Scientist: The target is an Hpt domain protein: MIDKAYLDSLTELLGKSTVDQIRLEYVQDSTNKLNQLMSAWGNRDFEELQQLSHSLKSASLNMAAKQFAQQCEIIEKSAKKEDETPIQTVIESLSDLHRETLMALSGYFSMLK

The starting binder is a nanobody: EVQLVESGGGLVQPGGSLRLSCAASGFSFDSPYSIHWVRRAPGKGEELVARIIDDGDTTYYADSVKGRFTISADISKNTAYLQMNSLRVEDTAVYYCARFEPGDPDDDSAEPTLHWGQGTLVTVSS

Predicted complex (target, then binder):
Amino acid sequence: MIDKAYLDSLTELLGKSTVDQIRLEYVQDSTNKLNQLMSAWGNRDFEELQQLSHSLKSASLNMAAKQFAQQCEIIEKSAKKEDETPIQTVIESLSDLHRETLMALSGYFSMLK
Amino acid sequence: EVQLVESGGGLVQPGGSLRLSCAASGFSFDSPYSIHWVRRAPGKGEELVARIIDDGDTTYYADSVKGRFTISADISKNTAYLQMNSLRVEDTAVYYCARFEPGDPDDDSAEPTLHWGQGTLVTVSS
């Protein structure tokens, strides 16, 4: 779900409090981008879908959310080709995976006391 | 091979401005990354000042610099910038550029990596 080694390295560099603040900003930013991504899909706006999925992938990787980022990459690549079938498949579970990702991140920081 | 070179430090009066640069070389441009500016003041620990990820748009700022500092990136020059305005004596520090590469999501064997520059000194003094 999340890359704990990456989070350990980032926390060692920047400090727990700072990385936790970055996580809270990621929670808001990723939630907003996911909502916009769902709207872009509903409108079949492939250009916006590509842009949003790329940004969401990058933000998620930089927060150790490798599994969620892998799904965003599928959407990004498929949107570039306007290939709807992989997007349809990923989108069916994307909100649940996002929630699980945020829970795993919250769990990591609650253990760092 | 892989290098980060900071520049743009110097001596400036309170209220002045400086622009720091972090030039990167030897990195793959198709790999995800983030750029961080970290500062170390005399007698103090390290403080993250600003962060930008490779979408060129998602940023983070420490509360102490919000509204005064702006991080940006020029992908064509493989360079990140920190524009520092309204400088205060408390901003005096060595400023380091750090690049995180979290790894390709398609490659489970890719390990995250961290690279540092050597730092550039910023002195704010009347």

Where do they meet?

Colleague: On a mostly helical face of the target. Numbering sequentially along each chain, the binder's CDR2 covers target I22, K33, S58 and A59, CDR1 meets L61 and N62, and CDR3 lies against Y6, L10 and L13. The structures and binding outcomes are all predictions, with no measurements behind them. Each round mutates the parent sequence, the best design so far.

Scientist: Binder D55 forms a salt bridge with target K33 and a hydrogen bond with target S55. I'm worried D55G might wreck binding. Should I be?

Colleague: No, it seems to leave predicted binding alone, and the parent stays. Glycine loses both contacts, but binder T58 gains a hydrogen bond to target D29, which may compensate.

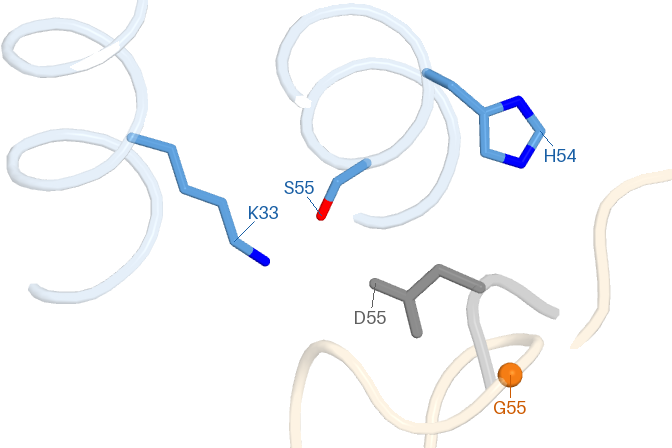
D55G, with the old side chain in gray, the new residue in orange and target K33, H54 and S55 in blue. Each close-up shows one of several predicted models, with close polar atoms joined by dashes; a bond that most other predictions lack is treated as absent in the text.

Scientist: Binder R51 touches target I22 and bonds to N62's backbone, I53 rests against target S58, A59 and N62, and D108 has no steady partner. Does R51G+I53V+D108I reduce binding?

Colleague: Yes, predicted binding falls sharply, and no reliable pose emerges. Shrinking two CDR2 side chains may hollow out the interface, though no single mutation can be blamed.

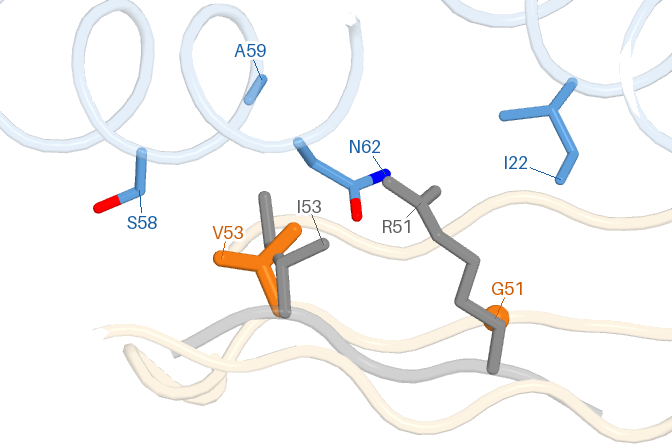
R51G and I53V beside target I22, S58, A59 and N62.

Scientist: Binder P102 sits against target Y6 and L61. Does P102T favour binding or disfavour it?

Colleague: Neither, by the prediction, so proline stays. Threonine keeps Y6 and exchanges L61 for target N62, perhaps an even trade.

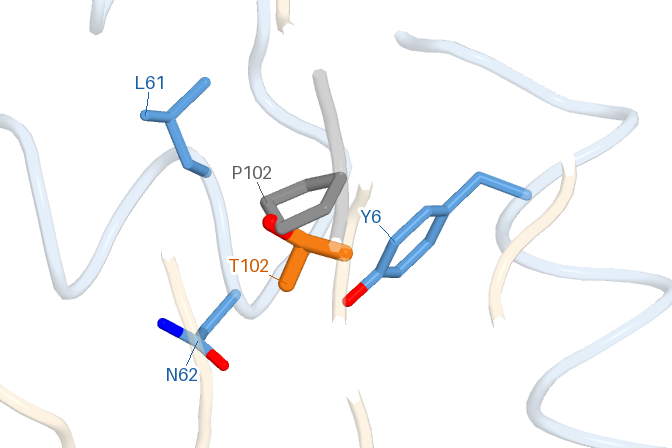
P102T among target Y6, L61 and N62.

Scientist: Binder P32 also leans on target L61. Should I worry about P32E?

Colleague: No, modelled binding is about the same. Glutamate keeps L61 and adds a salt bridge to target K57, which may only repay the cost of shedding water. It isn't kept.

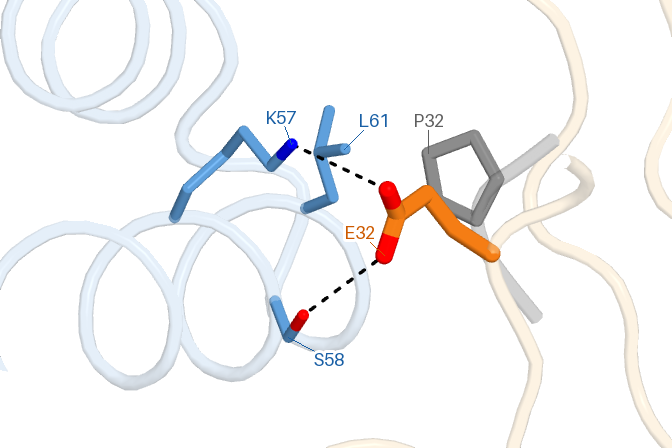
P32E near target K57, S58 and L61.

Scientist: Binder S34 hydrogen-bonds to target N62. Does S34A reduce binding?

Colleague: No, it increases predicted binding and joins the parent sequence. Alanine only grazes N62. Possibly the serine's bond did not make up for burying its hydroxyl.

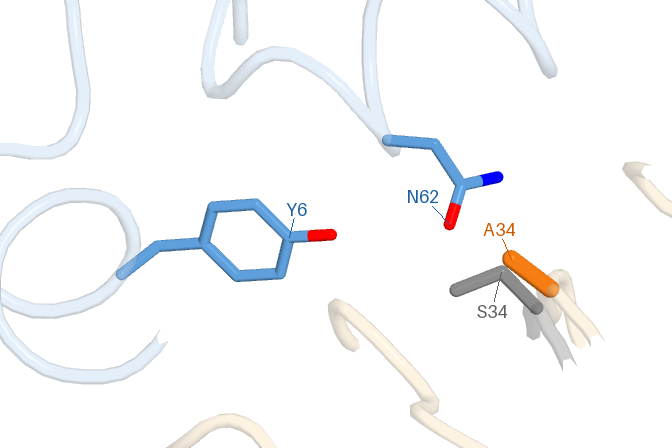
S34A beside target Y6 and N62.

Scientist: Binder F100 now contacts target Y6 and L10. Does F100I favour binding or disfavour it?

Colleague: Neither, in the prediction, so the parent stands. Isoleucine meets target Y6 and L13, suggesting this hydrophobic patch doesn't need an aromatic partner.

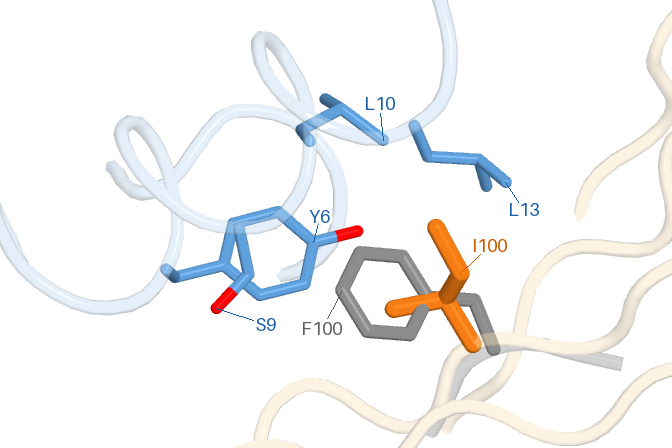
F100I facing target Y6, L10 and L13.

Scientist: Binder D106 forms a salt bridge with target K77 but lies near the like-charged E73. Might D106S wreck binding?

Colleague: No, binding is predicted to hold, and aspartate stays. Serine just brushes target Q70. Losing an attraction and a repulsion together may cancel out.

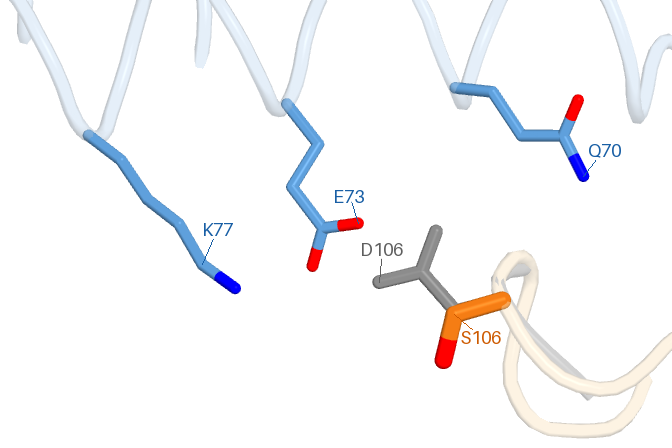
D106S near target Q70, E73 and K77.

Scientist: Binder R51 and I53 together cover target I22, S58, A59 and N62, and binder T58 hydrogen-bonds to target K33. Does R51Y+I53R+T58R reduce binding?

Colleague: Yes, the predicted loss is large, and the binder can't be placed with confidence. The bulky replacements may crowd the helices or repel K33, but their effects can't be separated.

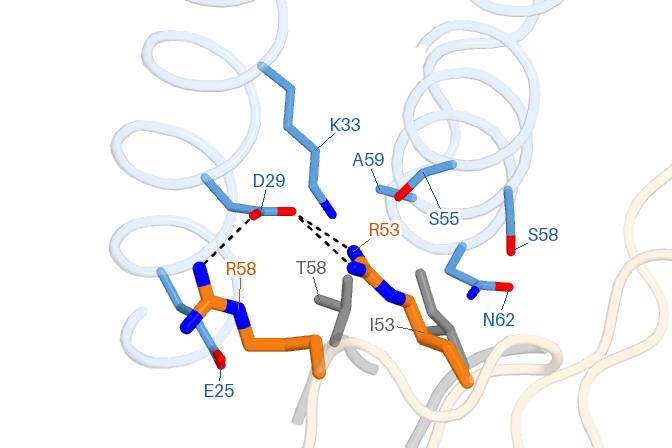
I53R and T58R with target K33, S58, A59 and N62.

Scientist: Binder I53 contacts target S58, A59 and N62, F100 contacts target Y6 and L10, and D104 sits near target E73. Does I53L+F100I+D104G favour binding or disfavour it?

Colleague: It favours predicted binding, and all three are carried forward. Leucine keeps A59 and N62, while I100 and G104 touch the target only lightly. Binder D106 gains a hydrogen bond to target Q70 and P112 reaches target S9, though binder L48, R51 and W116 lose contacts. Removing an acid near E73 may help, but this round can't assign credit.

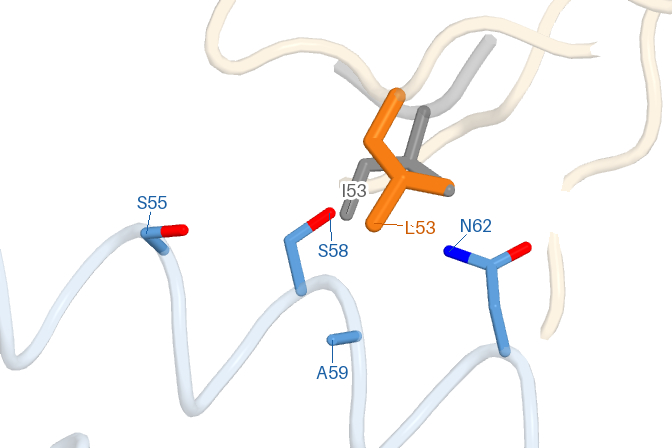
I53L beside target S55, S58, A59 and N62.

Scientist: Binder R51 now only skims target I22 and N62. I'm worried R51L might hurt binding. Should I be?

Colleague: No, computed binding hardly moves, so arginine stays. Leucine settles against I22, a hydrophobic match perhaps offset by binder Y60 and P102 losing packing with target Q21 and N62, respectively.

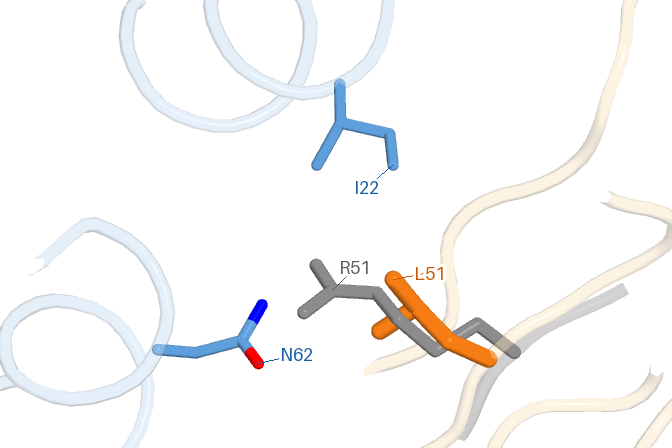
R51L near target I22 and N62.

Scientist: Binder F29 has no lasting contact, A34 grazes target N62, and P102 nestles against target Y6, L61 and N62. Does F29S+A34G+P102Y reduce binding?

Colleague: Yes, it greatly reduces predicted binding. Glycine's backbone bonds to N62 and tyrosine keeps Y6 and L61, but CDR3 loses contacts with target S9, K66 and Q70. Together the mutations may unsettle the loops.

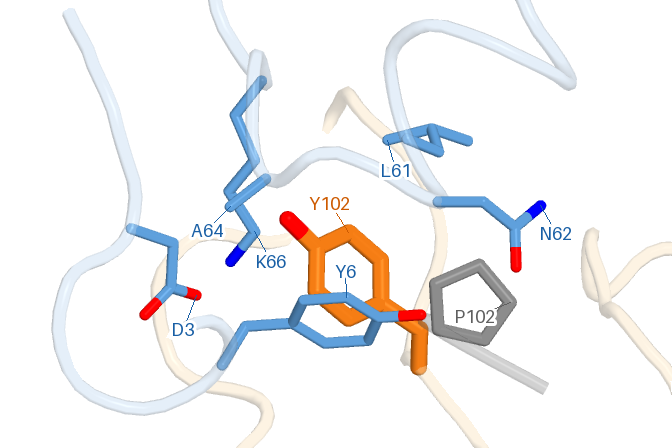
P102Y, from the triple mutation, with target Y6, L61, N62 and K66.

Scientist: Given those same three proline contacts, does P102V favour binding or disfavour it?

Colleague: Disfavours it, by the prediction. Valine keeps target Y6 and L61 but loses N62. Similarly sized threonine reaches N62 and is tolerated in an earlier parent, so that contact may contribute.

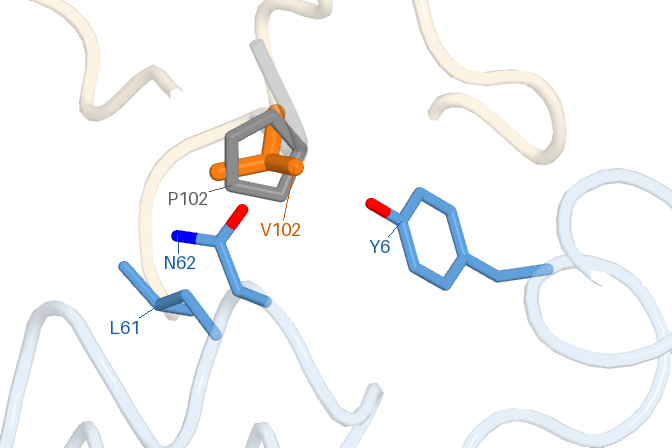
P102V among target Y6, L61 and N62.

Scientist: And should I worry about replacing that proline through P102Y alone?

Colleague: Yes, binding is predicted to worsen. Tyrosine keeps target Y6 and loses L61, while both it and binder R51 hydrogen-bond to target N62. Tolerated threonine also lacks L61, so contacts alone don't explain this. Tyrosine may be too bulky.

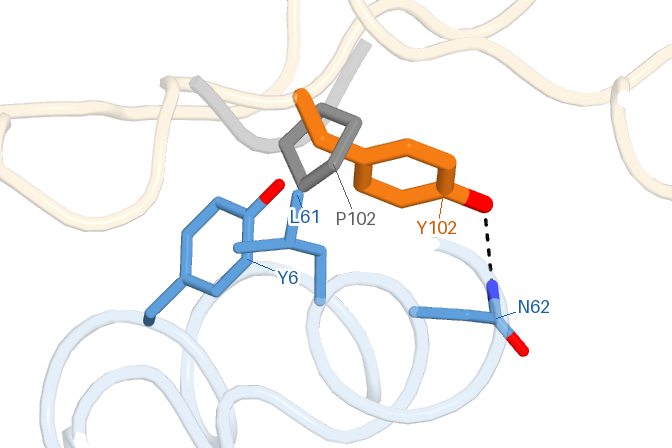
P102Y alone, with target Y6, L61 and N62.

Scientist: Binder L53 lies against target A59 and N62. Does reverting it with L53I reduce binding?

Colleague: No, predicted binding holds, and leucine stays. Isoleucine adds target S58, and binder Y33 and R51 bond to N62, while binder P105 loses target E73. With F100I also neutral alone, the earlier triple's gain plausibly comes from D104G or the combination.

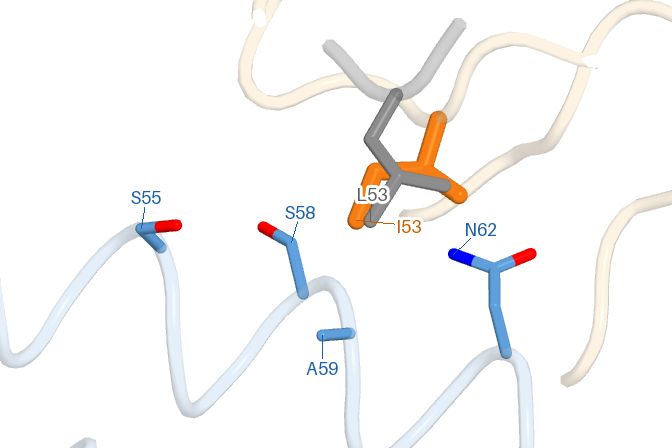
L53I beside target S55, S58, A59 and N62.

Scientist: At that same spot over target A59 and N62, does L53F favour binding or disfavour it?

Colleague: It strongly disfavours modelled binding. Phenylalanine touches target S58, A59 and N62, but the pose shifts, and binder D55 loses its salt bridge to target K33. The ring probably needs more room than this helix allows.

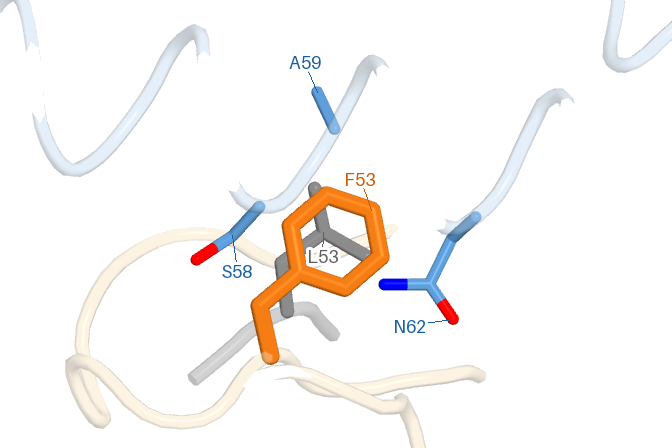
L53F against target S58, A59 and N62.

Scientist: Binder L114 rests on target L13. I'm worried L114I might wreck binding. Should I be?

Colleague: No, it is expected to enhance it, and it enters the parent sequence. Isoleucine touches the same L13, so the contacts offer no explanation. Branching nearer the backbone may steady the end of CDR3.

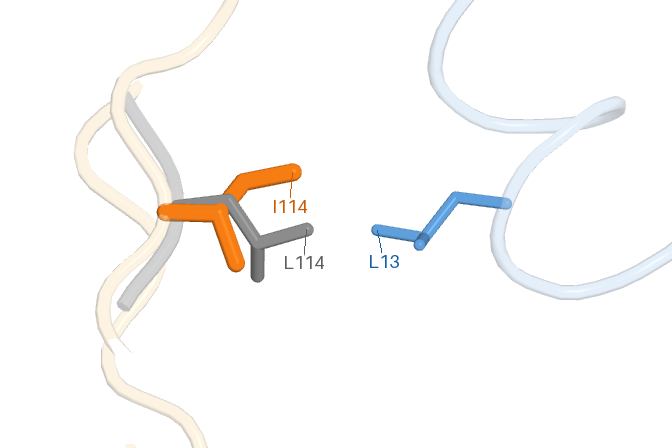
L114I beside target L13.

Scientist: Binder T58 hydrogen-bonds to target K33, and E111 to target S9, while A110 brushes target D3, A5, Y6 and S9. Does T58S+A110V+E111K reduce binding?

Colleague: Yes, predicted binding drops. Serine keeps the K33 bond and valine grazes D3 and Y6, but lysine finds no stable partner. The lost S9 bond or the charge reversal may be responsible, though E111K isn't tested alone.

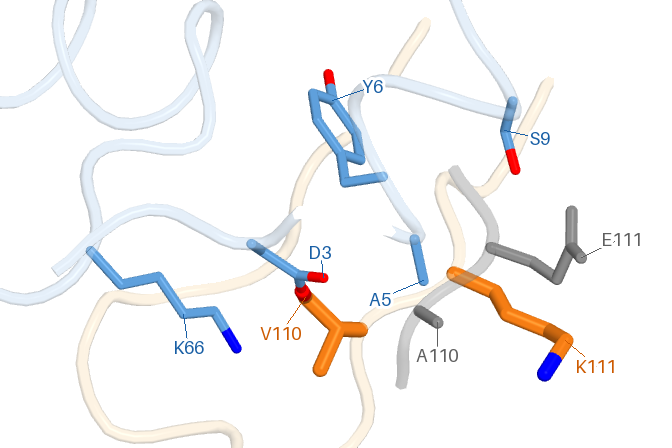
A110V and E111K near target D3, A5, Y6 and S9.

Scientist: Which variant ranks highest overall?

Colleague: The one carrying S34A+I53L+F100I+D104G+L114I, predicted with a confident interface to bind far better than the start: EVQLVESGGGLVQPGGSLRLSCAASGFSFDSPYAIHWVRRAPGKGEELVARILDDGDTTYYADSVKGRFTISADISKNTAYLQMNSLRVEDTAVYYCARIEPGGPDDDSAEPTIHWGQGTLVTVSS

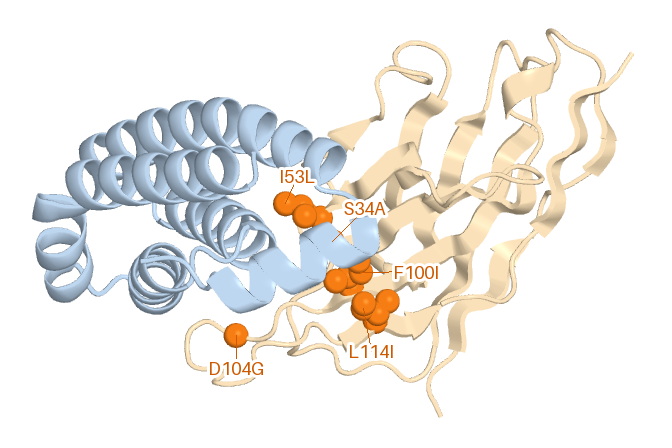
The final complex, with the target pale blue, the binder pale orange and side chains that differ from the start as orange spheres.

Scientist: So what does this target want from a binder?

Colleague: The predictions favour compact nonpolar residues at the centre: alanine at binder 34 beside target N62, leucine or isoleucine at 53 over target A59 and N62, and proline at 102 against target Y6, L61 and N62. Further out, isoleucine at 114 suits target L13, binder L48 covers target L14 and T18, and binder Y60 lies along target Q21, I22 and E25.

Polar contacts surround these. Binder D54 bonds to target H54 and S58, binder D55 and T58 to target K33, and binder E111 to target S9. Individual salt bridges at binder 32, 55 and 106 seem to matter little.

The predictions argue against an aromatic ring at binder 53, valine or tyrosine at 102, and drastic changes to several CDR2 residues at once. More tentatively, they favour keeping glutamate at 111 and avoiding an acid at 104, close to target E73.